The target is an SRPBCC domain-containing protein from Alkalicoccobacillus.

Target sequence: MEIPSIVQKTHINCSIDEVYKTLLSAQDWNQWFTDETTIDNHHITLVWTNWGKEKVTIKDGGRIINKIQNKHFSFEWSPGPELTTTVNFDLEEYNLGTDITVTETGYMEDHLHTLVYCAGGWGEALMLLKAYMEHGIKLRTSES

Starting minibinder sequence: MKKEELEKMLEKVEEYKENDDLKGAIELAYELISLYPDNDILKNFVQTYLFAMRFSDDKEITEIFFDKLYNWVKIFIRLEEK

Predicted structure:
């Protein structure tokens, strides 16, 4: 059985330079997606505090795989127990703005719950990023 | 106008979940897609969900679909409030 990658795509009415800079800025991640973020040359760490009804701390991220100025940012991800995936952000200029695609690869047939959950999660993430960059609005809730 | 439609959709998502009405929820997702035609996110999510359901009759995956759809309608409502 061939398990598809997660693919989510949207358009952001901001320049590709601004979108790329936002993805590489730990401070910006905190404005739309995370509570705490670190990014160095080799690793990205994303942290959510008081997450869900149980108010736990969730961490994810990992080793940075590639950075290509204004084109690509990718890193390792751990969406579930004993599951390591790769998250890829790809950018393309379109109509004075930026088309951004998130692709997550590495799911197997015994990860279908996680596949559906994270497909929704990355979709939500792109909507949050778009709202932040276009309107300065932080839409994130800690309970999703 | 869109906000009022979205608020009705939010109530329908809850109703579809209570009645285990997956067909209704999927049709509502396509209504959302038509309201936001430049947004591929929901369309891609539905395709991923339908793929997963071909290989699993798991009710937990269906509950994820309902919960994510509910959250997305809420996000759209907040976007319309600005």
């Amino acid at each position: 059985m061939e398990i598809p990658s997660i693919v989510q795509k949207t358009h952001i009415n901001c320049s590709i330079d601004e979108v790329y800079k936002t993805l590489l800025s730990a401070q910006d991640w905190n404005q739309w997606f995370t509570d705490e973020t670190t990014i160095d040359n080799h690793h990205i760490t994303l942290v959510w505090t008081n997450w869900g009804k149980e108010k736990v701390t969730i961490k994810d991220g990992g080793r940075i795989i590639n950075k290509i100025q204004n084109k690509h940012f990718s890193f390792e991800w751990s969406p579930g127990p004993e599951l390591t995936t790769t998250v890829n952000f790809d950018l393309e200029e379109y109509n004075l703005g930026t088309d951004i695609t998130v692709t997550e690869t590495g799911y197997m047939e015994d990860h279908l719950h996680t596949l559906v959950y994270c497909a929704g999660g990355w979709g939500e993430a792109l909507m949050l990023l778009k709202a932040y960059m276009e309107h300065g609005i932080k839409l994130r809730t800690s309970e999703s | 106008m869109k906000k009022e439609e979205l608020e009705k959709m939010l109530e329908k998502v809850e109703e579809y979940k209570e009645n285990d009405d997956l067909k209704g929820a999927i049709e509502l997702a396509y209504e959302l897609i038509s309201l936001y035609p430049d947004n591929d996110i929901l369309k891609n999510f539905v395709q991923t969900y339908l793929f997963a359901m071909r290989f699993s009759d798991d009710k937990e995956i269906t509950e994820i679909f309902f919960d994510k759809l509910y959250n997305w309608v809420k996000i759209f409502i907040r976007l319309e409030e600005k």

Every structure and binding outcome here was predicted by computation, and none was measured.

## Variant 1: Ala52 and Phe55

With alanine 52 to valine and phenylalanine 55 to isoleucine, both in helix 3, the binder was predicted to bind more strongly than the starting design. Ala52 had only grazed the target's Leu112 and Val116, whereas valine rested against both. Ile55 kept the contact with target Met1 and added Leu112. The branched side chains probably fitted this hydrophobic patch better, though neither can be credited alone. This became the running best.

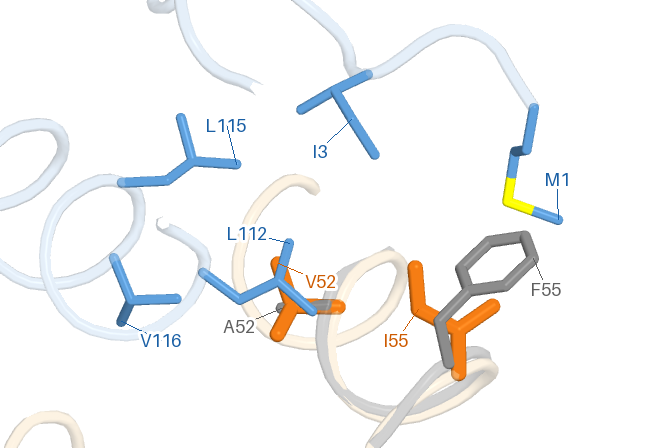
Alanine 52 to valine and phenylalanine 55 to isoleucine near target Met1, Leu112 and Val116, with old side chains gray, new ones orange and target residues blue. Each close-up shows one of several predicted models, with close polar atoms joined by dashes; the text goes by what most predictions agree on, which may be fewer bonds.

## Variant 2: Ile61 and Leu79

The model said that isoleucine 61 to valine with leucine 79 to alanine weakened the interface. Both shortened side chains on the binder's helix 4: Val61 no longer reached target Leu112, and Ala79 hardly met target Leu139. The lost hydrophobic contact is the likely cause.

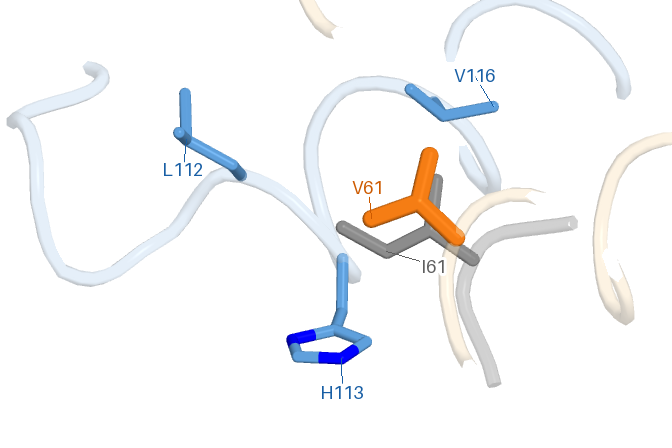
Isoleucine 61 to valine beside target Leu112, His113 and Val116.

## Variant 3: Ile64 and Arg78

The binder with isoleucine 64 to lysine and arginine 78 to glutamate was expected to bind far less avidly than the running best. On helix 4, Ile64 had touched target His113, Val116 and Tyr117, but lysine kept only Tyr117. Glu78 lost arginine's hydrogen bonds to the backbone of target Lys138 and Leu139, presumably because a carboxylate cannot donate them.

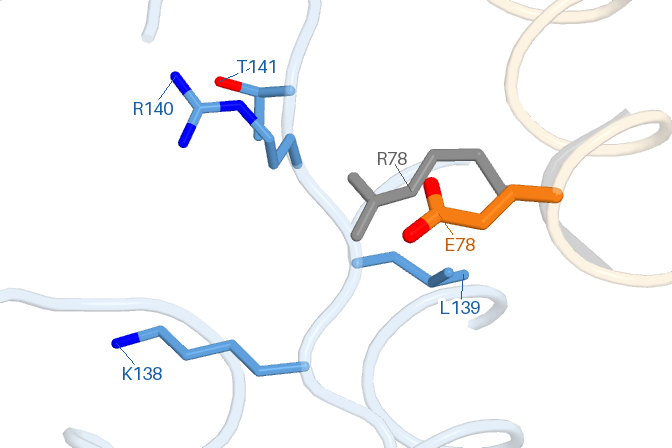
Arginine 78 to glutamate beside target Lys138 and Leu139.

## Variant 4: Thr48 and Val52

The variant with threonine 48 to serine and valine 52 to glycine was modelled as a badly compromised binder, with no reliable placement on the target. Thr48 had contacted target Ala119, and Val52 target Leu112 and Val116. Both mutations removed carbon from that surface, and glycine may also have destabilized helix 3.

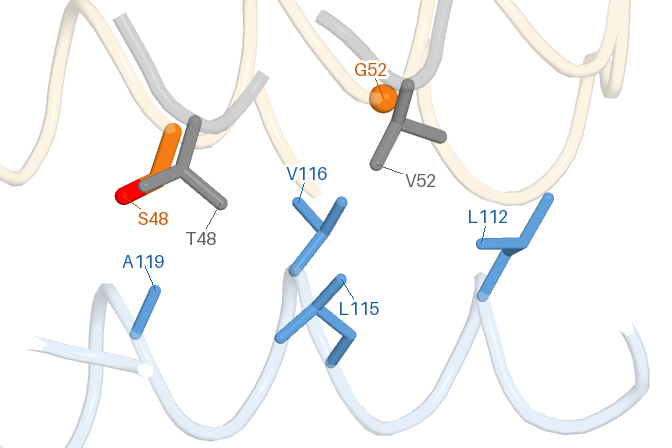
Threonine 48 to serine and valine 52 to glycine, overlaid on the earlier design's pose near target Leu112, Val116 and Ala119.

## Variant 5: Phe51 and Val52

Next came phenylalanine 51 to histidine and valine 52 to phenylalanine, predicted to bind much more weakly than the running best. His51 lost the contact with target Pro4. Phe52 touched target Leu115, Val116 and Ala119 but left Leu112, while the binder's Phe45 came off Val116. New hydrogen bonds formed elsewhere, but the large ring may have crowded its neighbours.

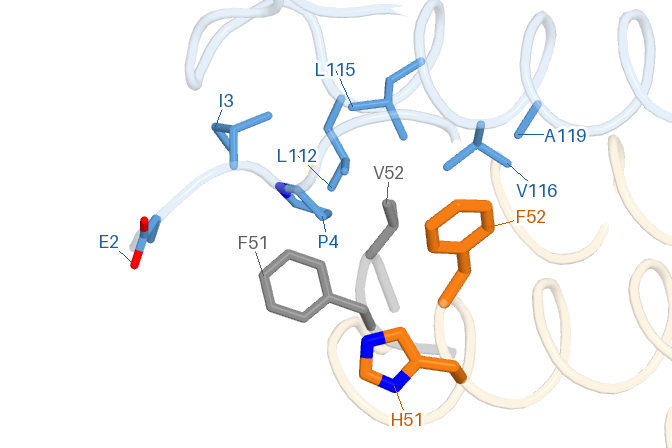
Phenylalanine 51 to histidine and valine 52 to phenylalanine near target Pro4, Leu115 and Val116.

## Variant 6: Phe51 and Lys68

In the model, phenylalanine 51 to tryptophan with lysine 68 to serine left the interface about as strong as before. Trp51 touched target Ile3 as well as Pro4, while Ser68 gave up target Tyr117 and a salt bridge to Glu124. The effects may have cancelled, or both may have been small. Neither mutation was kept.

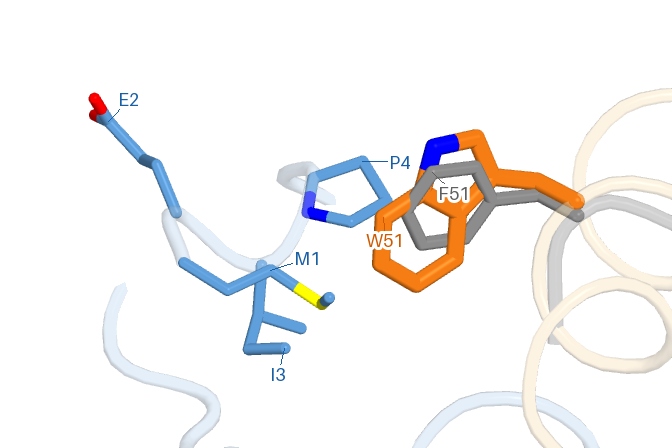
Phenylalanine 51 to tryptophan beside target Ile3 and Pro4.

## Variant 7: Phe45 and Tyr49

With phenylalanine 45 to leucine and tyrosine 49 to valine, the binder was expected to bind far less avidly than the running best. Phe45, on helix 3, had lain across target Val116, Ala119 and Gly120, and leucine lost Val116. Binder position 49 only skimmed the target either way. Alanine and glycine leave a shallow surface on a helix, which a broad ring probably covers better.

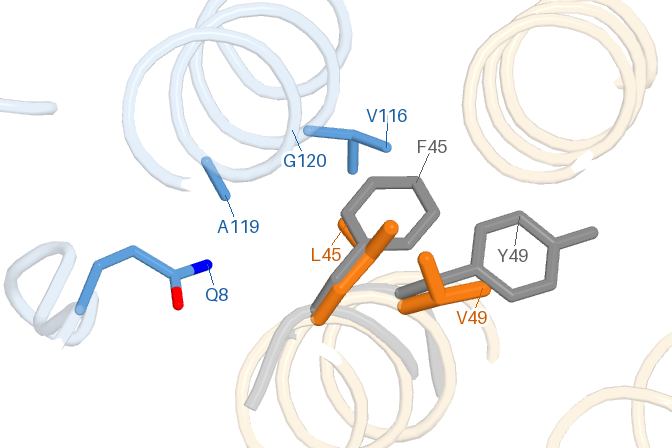
Phenylalanine 45 to leucine and tyrosine 49 to valine near target Val116, Ala119 and Gly120.

## Variant 8: Phe45 and Arg78

Phenylalanine 45 to leucine with arginine 78 to lysine gave a severely compromised binder in the prediction. No dependable pose emerged. Lysine kept the charge but lacks the guanidinium group that had bonded to the target's backbone, which may have compounded the loss of the ring.

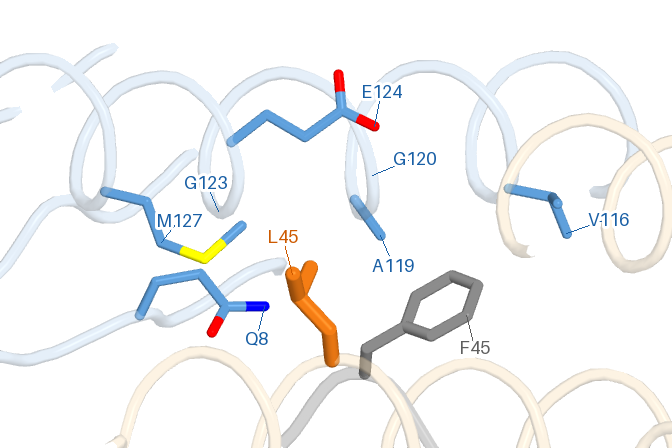
Phenylalanine 45 to leucine near target Val116, Ala119 and Gly120.

## Variant 9: Phe76 and Lys82

The binder carrying phenylalanine 76 to tyrosine and lysine 82 to threonine was computed to bind about as strongly as the running best. Tyr76 on helix 4 still met target Met127, and the terminal Thr82 still met target Ile137. Binder Arg78 lost its hydrogen bond to target Lys138 at no evident cost. The mutations were not carried forward.

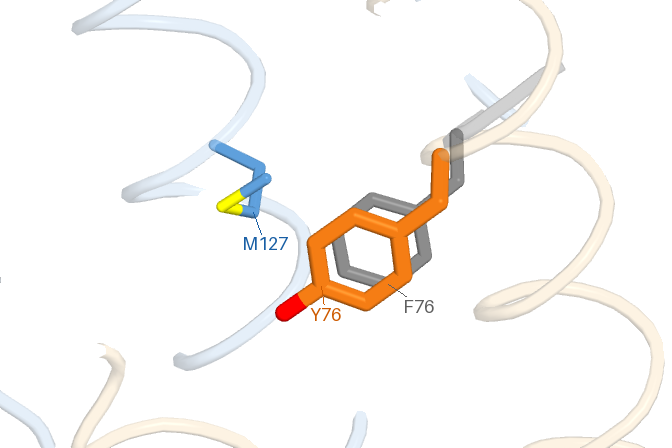
Phenylalanine 76 to tyrosine beside target Met127.

## Variant 10: Asp40 and Thr48

According to the model, aspartate 40 to glutamate with threonine 48 to lysine weakened the interface. On helix 3, position 40 stayed at the fringe of target Gln8 and Lys9. Lys48 kept target Ala119, added Pro4 and hydrogen-bonded to the Ser5 backbone. These gains do not explain the result, though partly burying a charge could have been costly.

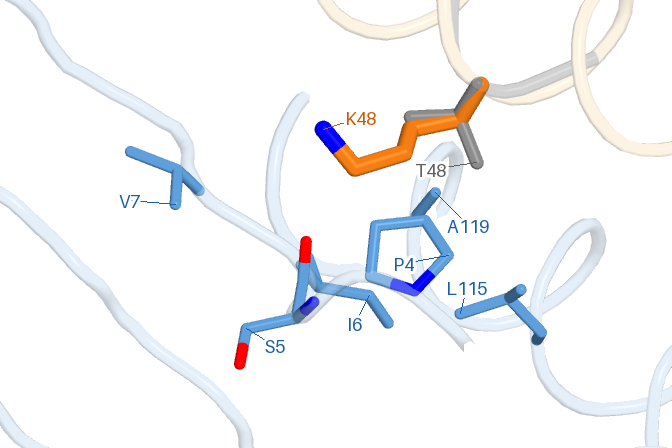
Threonine 48 to lysine near target Pro4, Ser5 and Ala119.

## Variant 11: Ile41 and Phe45

The binder with isoleucine 41 to tryptophan and phenylalanine 45 to leucine was expected to bind much less avidly than the running best, and could not be placed reliably. Ile41, on helix 3, had sat against target Gln8, Gly123 and Met127. Tryptophan may have been too bulky there, but Leu45 could also account for the drop.

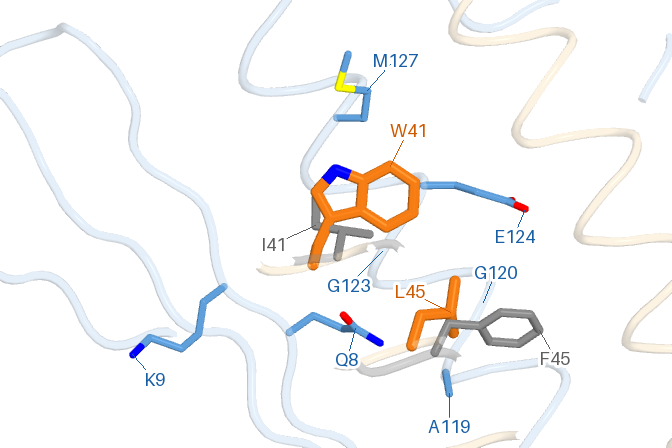
Isoleucine 41 to tryptophan and phenylalanine 45 to leucine near target Gln8, Gly120, Gly123 and Met127.

## Variant 12: Phe45 and Phe51

The variant with phenylalanine 45 to leucine and phenylalanine 51 to histidine behaved in the model as a greatly compromised binder, again without a trustworthy pose. It altered the side chains facing both the target's Val116 helix and its Pro4 loop. Every Leu45 variant had fallen sharply whatever its partner, which implicates that mutation, although it was never tested alone.

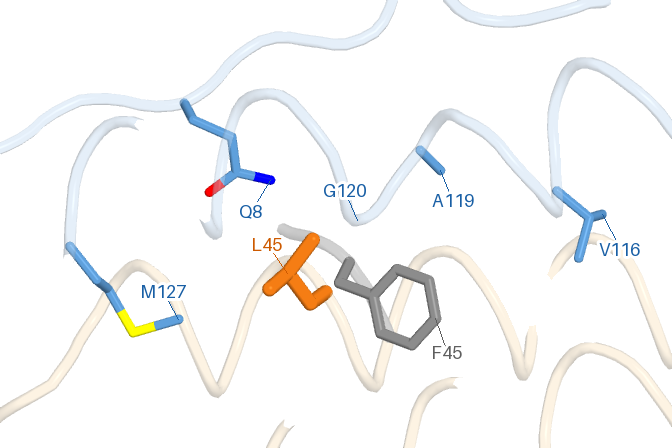
Phenylalanine 45 to leucine beside target Val116, Ala119 and Gly120.

## Variant 13: Ile26 and Phe51

With isoleucine 26 to leucine and phenylalanine 51 to glutamine, the binder was predicted to bind more strongly than the running best. Position 26, on helix 2, made no consistent target contact either way, and Gln51 kept the contact with target Pro4. Nearby, binder Val52 gained target Leu115 and binder Ile55 gained target Ile3, though some other contacts lapsed. A slimmer, flexible glutamine may have let helix 3 settle differently, or Leu26 may have acted through the fold. Both were carried into the new running best.

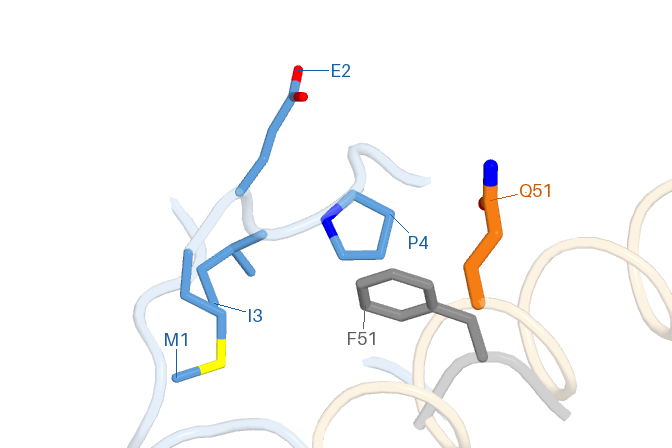
Phenylalanine 51 to glutamine beside target Ile3 and Pro4.

## Variant 14: Asp40 and Gln51

The model indicated that aspartate 40 to glycine with glutamine 51 to asparagine weakened the interface. Direct contacts offer little explanation, as Gly40 stayed peripheral and Asn51 still touched target Pro4. However, binder Val52 lost target Leu115 and binder Trp72 lost target Met127, suggesting a small shift in seating.

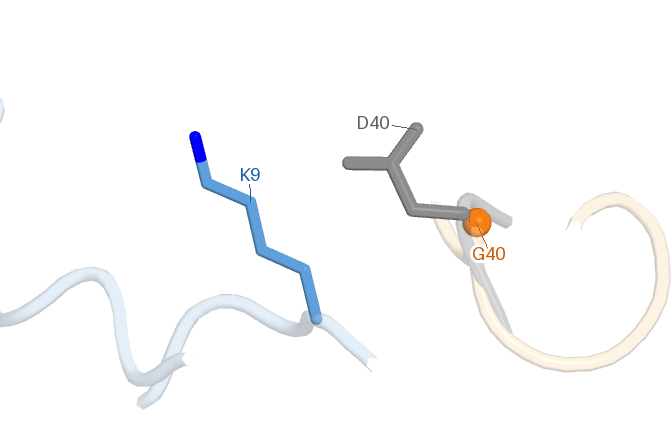
Aspartate 40 to glycine beside target Lys9.

## Variant 15: Ile64 and Arg78

The binder with isoleucine 64 to tyrosine and arginine 78 to leucine was expected to bind far less avidly than the running best. Tyr64 gained a hydrogen bond to the backbone of target Tyr117 but lost His113. Leu78 still touched target Leu139, but its side chain could not bond to that backbone. As in variant 3, both positions changed together, so the blame cannot be divided.

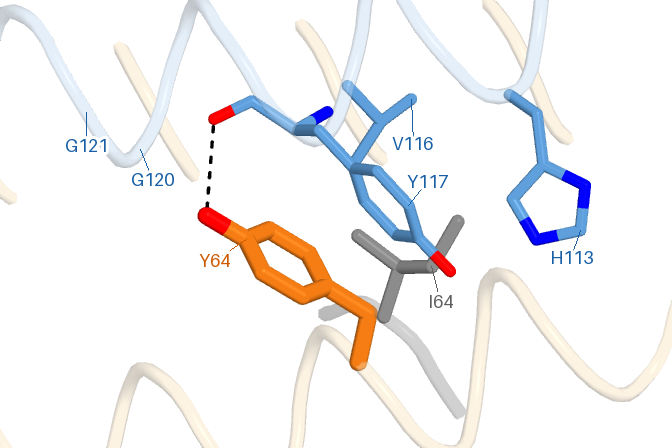
Isoleucine 64 to tyrosine near target His113, Val116 and Tyr117.

## Variant 16: Ile64 and Phe65

Isoleucine 64 to valine with phenylalanine 65 to tyrosine was modelled as a compromised binder. Val64 fell short of target His113, and binder Asp58 lost its hydrogen bond to the same histidine. Binder position 65 only brushed target Val116 with either ring, so the looser hold on His113 is the likelier cause.

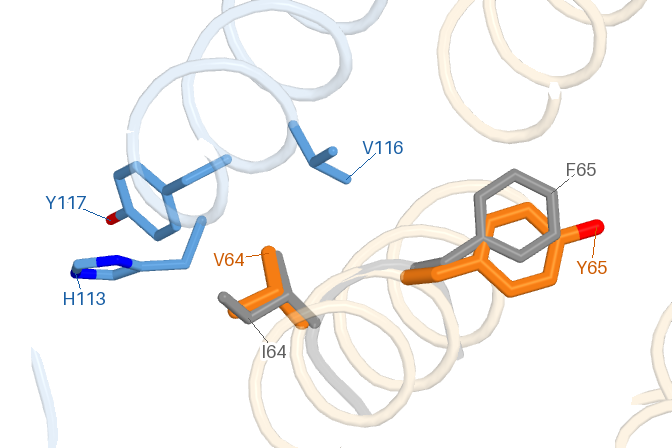
Isoleucine 64 to valine and phenylalanine 65 to tyrosine near target His113, Val116 and Tyr117.

## Variant 17: Ile61 and Ile75

The variant with isoleucine 61 to phenylalanine and isoleucine 75 to methionine, both on helix 4, was predicted to bind more weakly than the running best. Phe61 kept target Leu112, His113 and Val116, while Met75 reached beyond target Glu124 to Met127, Leu128 and Leu139. The broader contact does not explain the decline, although binder Val52 did lose target Leu115.

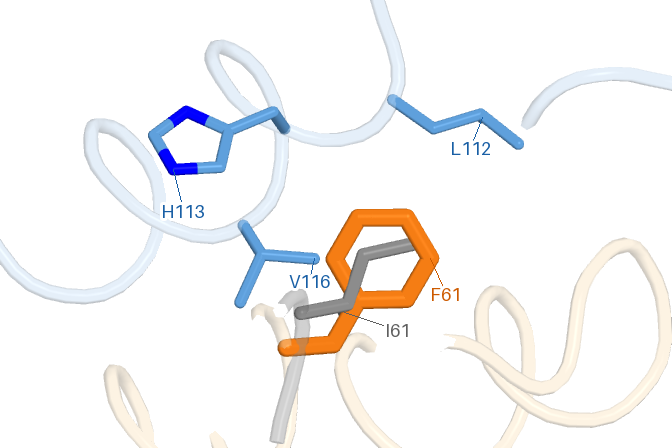
Isoleucine 61 to phenylalanine beside target Leu112, His113 and Val116.

## Variant 18: Glu60 and Leu79

The model said that glutamate 60 to aspartate with leucine 79 to lysine left interface strength essentially intact. On helix 4, the shorter Asp60 let go of target His113, while Lys79 kept target Leu139, probably through its aliphatic stem. A new salt bridge from binder Lys74 to target Glu143 may have offset any loss. The running best stayed unchanged.

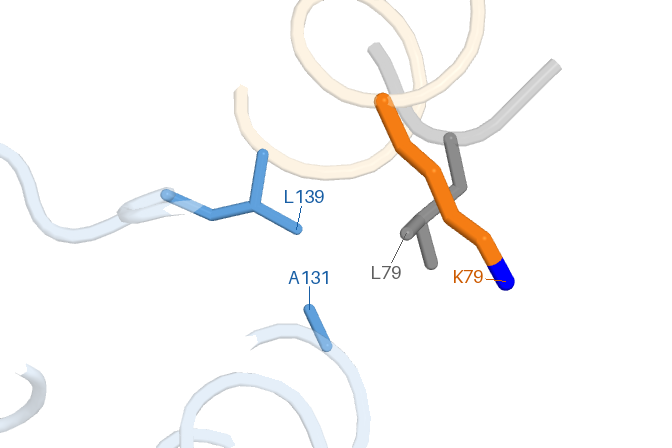
Leucine 79 to lysine near target Ala131 and Leu139.

## Variant 19: Ile41 and Lys82

The binder with isoleucine 41 to serine and lysine 82 to asparagine was expected to bind about as avidly as the running best. Ser41 lost target Thr10, Leu126 and Met127, but kept its backbone hydrogen bond to Gln8 and added a bond to the Gly123 backbone, perhaps in compensation. Asn82 kept target Ile137 and lost His135. Neither mutation was retained.

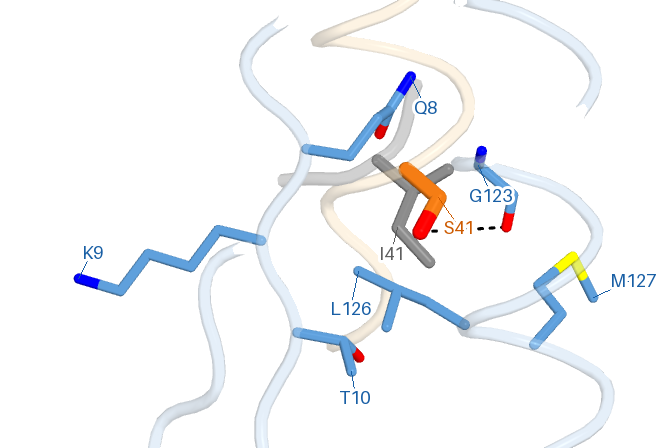
Isoleucine 41 to serine near target Gln8, Gly123 and Met127.

## What the predictions favor

The overall best was variant 13, predicted to bind far better than the start. It carried alanine 52 to valine, phenylalanine 55 to isoleucine, isoleucine 26 to leucine and phenylalanine 51 to glutamine.

Final sequence: MKKEELEKMLEKVEEYKENDDLKGALELAYELISLYPDNDILKNFVQTYLQVMRISDDKEITEIFFDKLYNWVKIFIRLEEK

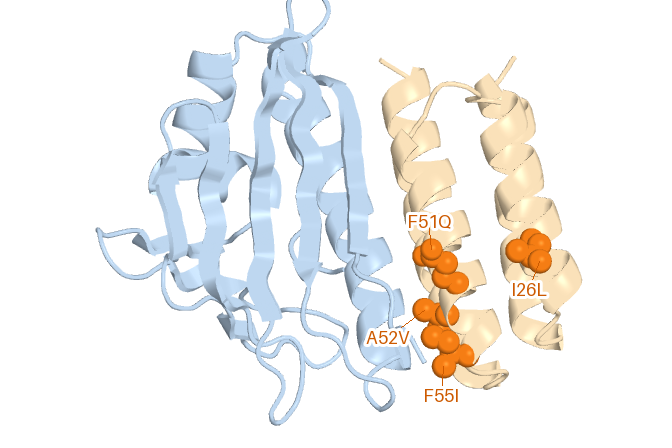
The whole final complex, with the target pale blue, the binder pale orange and side chains that differ from the start as orange spheres.

Since mutations came in pairs, the preferences at single positions are inferences. The predictions favor closely fitted hydrophobic side chains along the target's helix from Leu112 to Gly120. On the binder, that means phenylalanine at 45, valine at 52 and isoleucine at 55, 61 and 64. They also favor glutamine at 51, beside target Pro4, together with leucine at 26, and arginine at 78 to bond to the backbone of target Leu139.

Binder positions 60, 68, 76, 79 and 82 appeared more forgiving, and 41 accepted serine. The predictions argue against leucine at 45, glycine or a large ring at 52, serine or lysine at 48, resizing Ile61 or Ile64, and replacing Arg78. Larger side chains sometimes added contacts without improving predicted binding, so this target seems to reward fit more than bulk.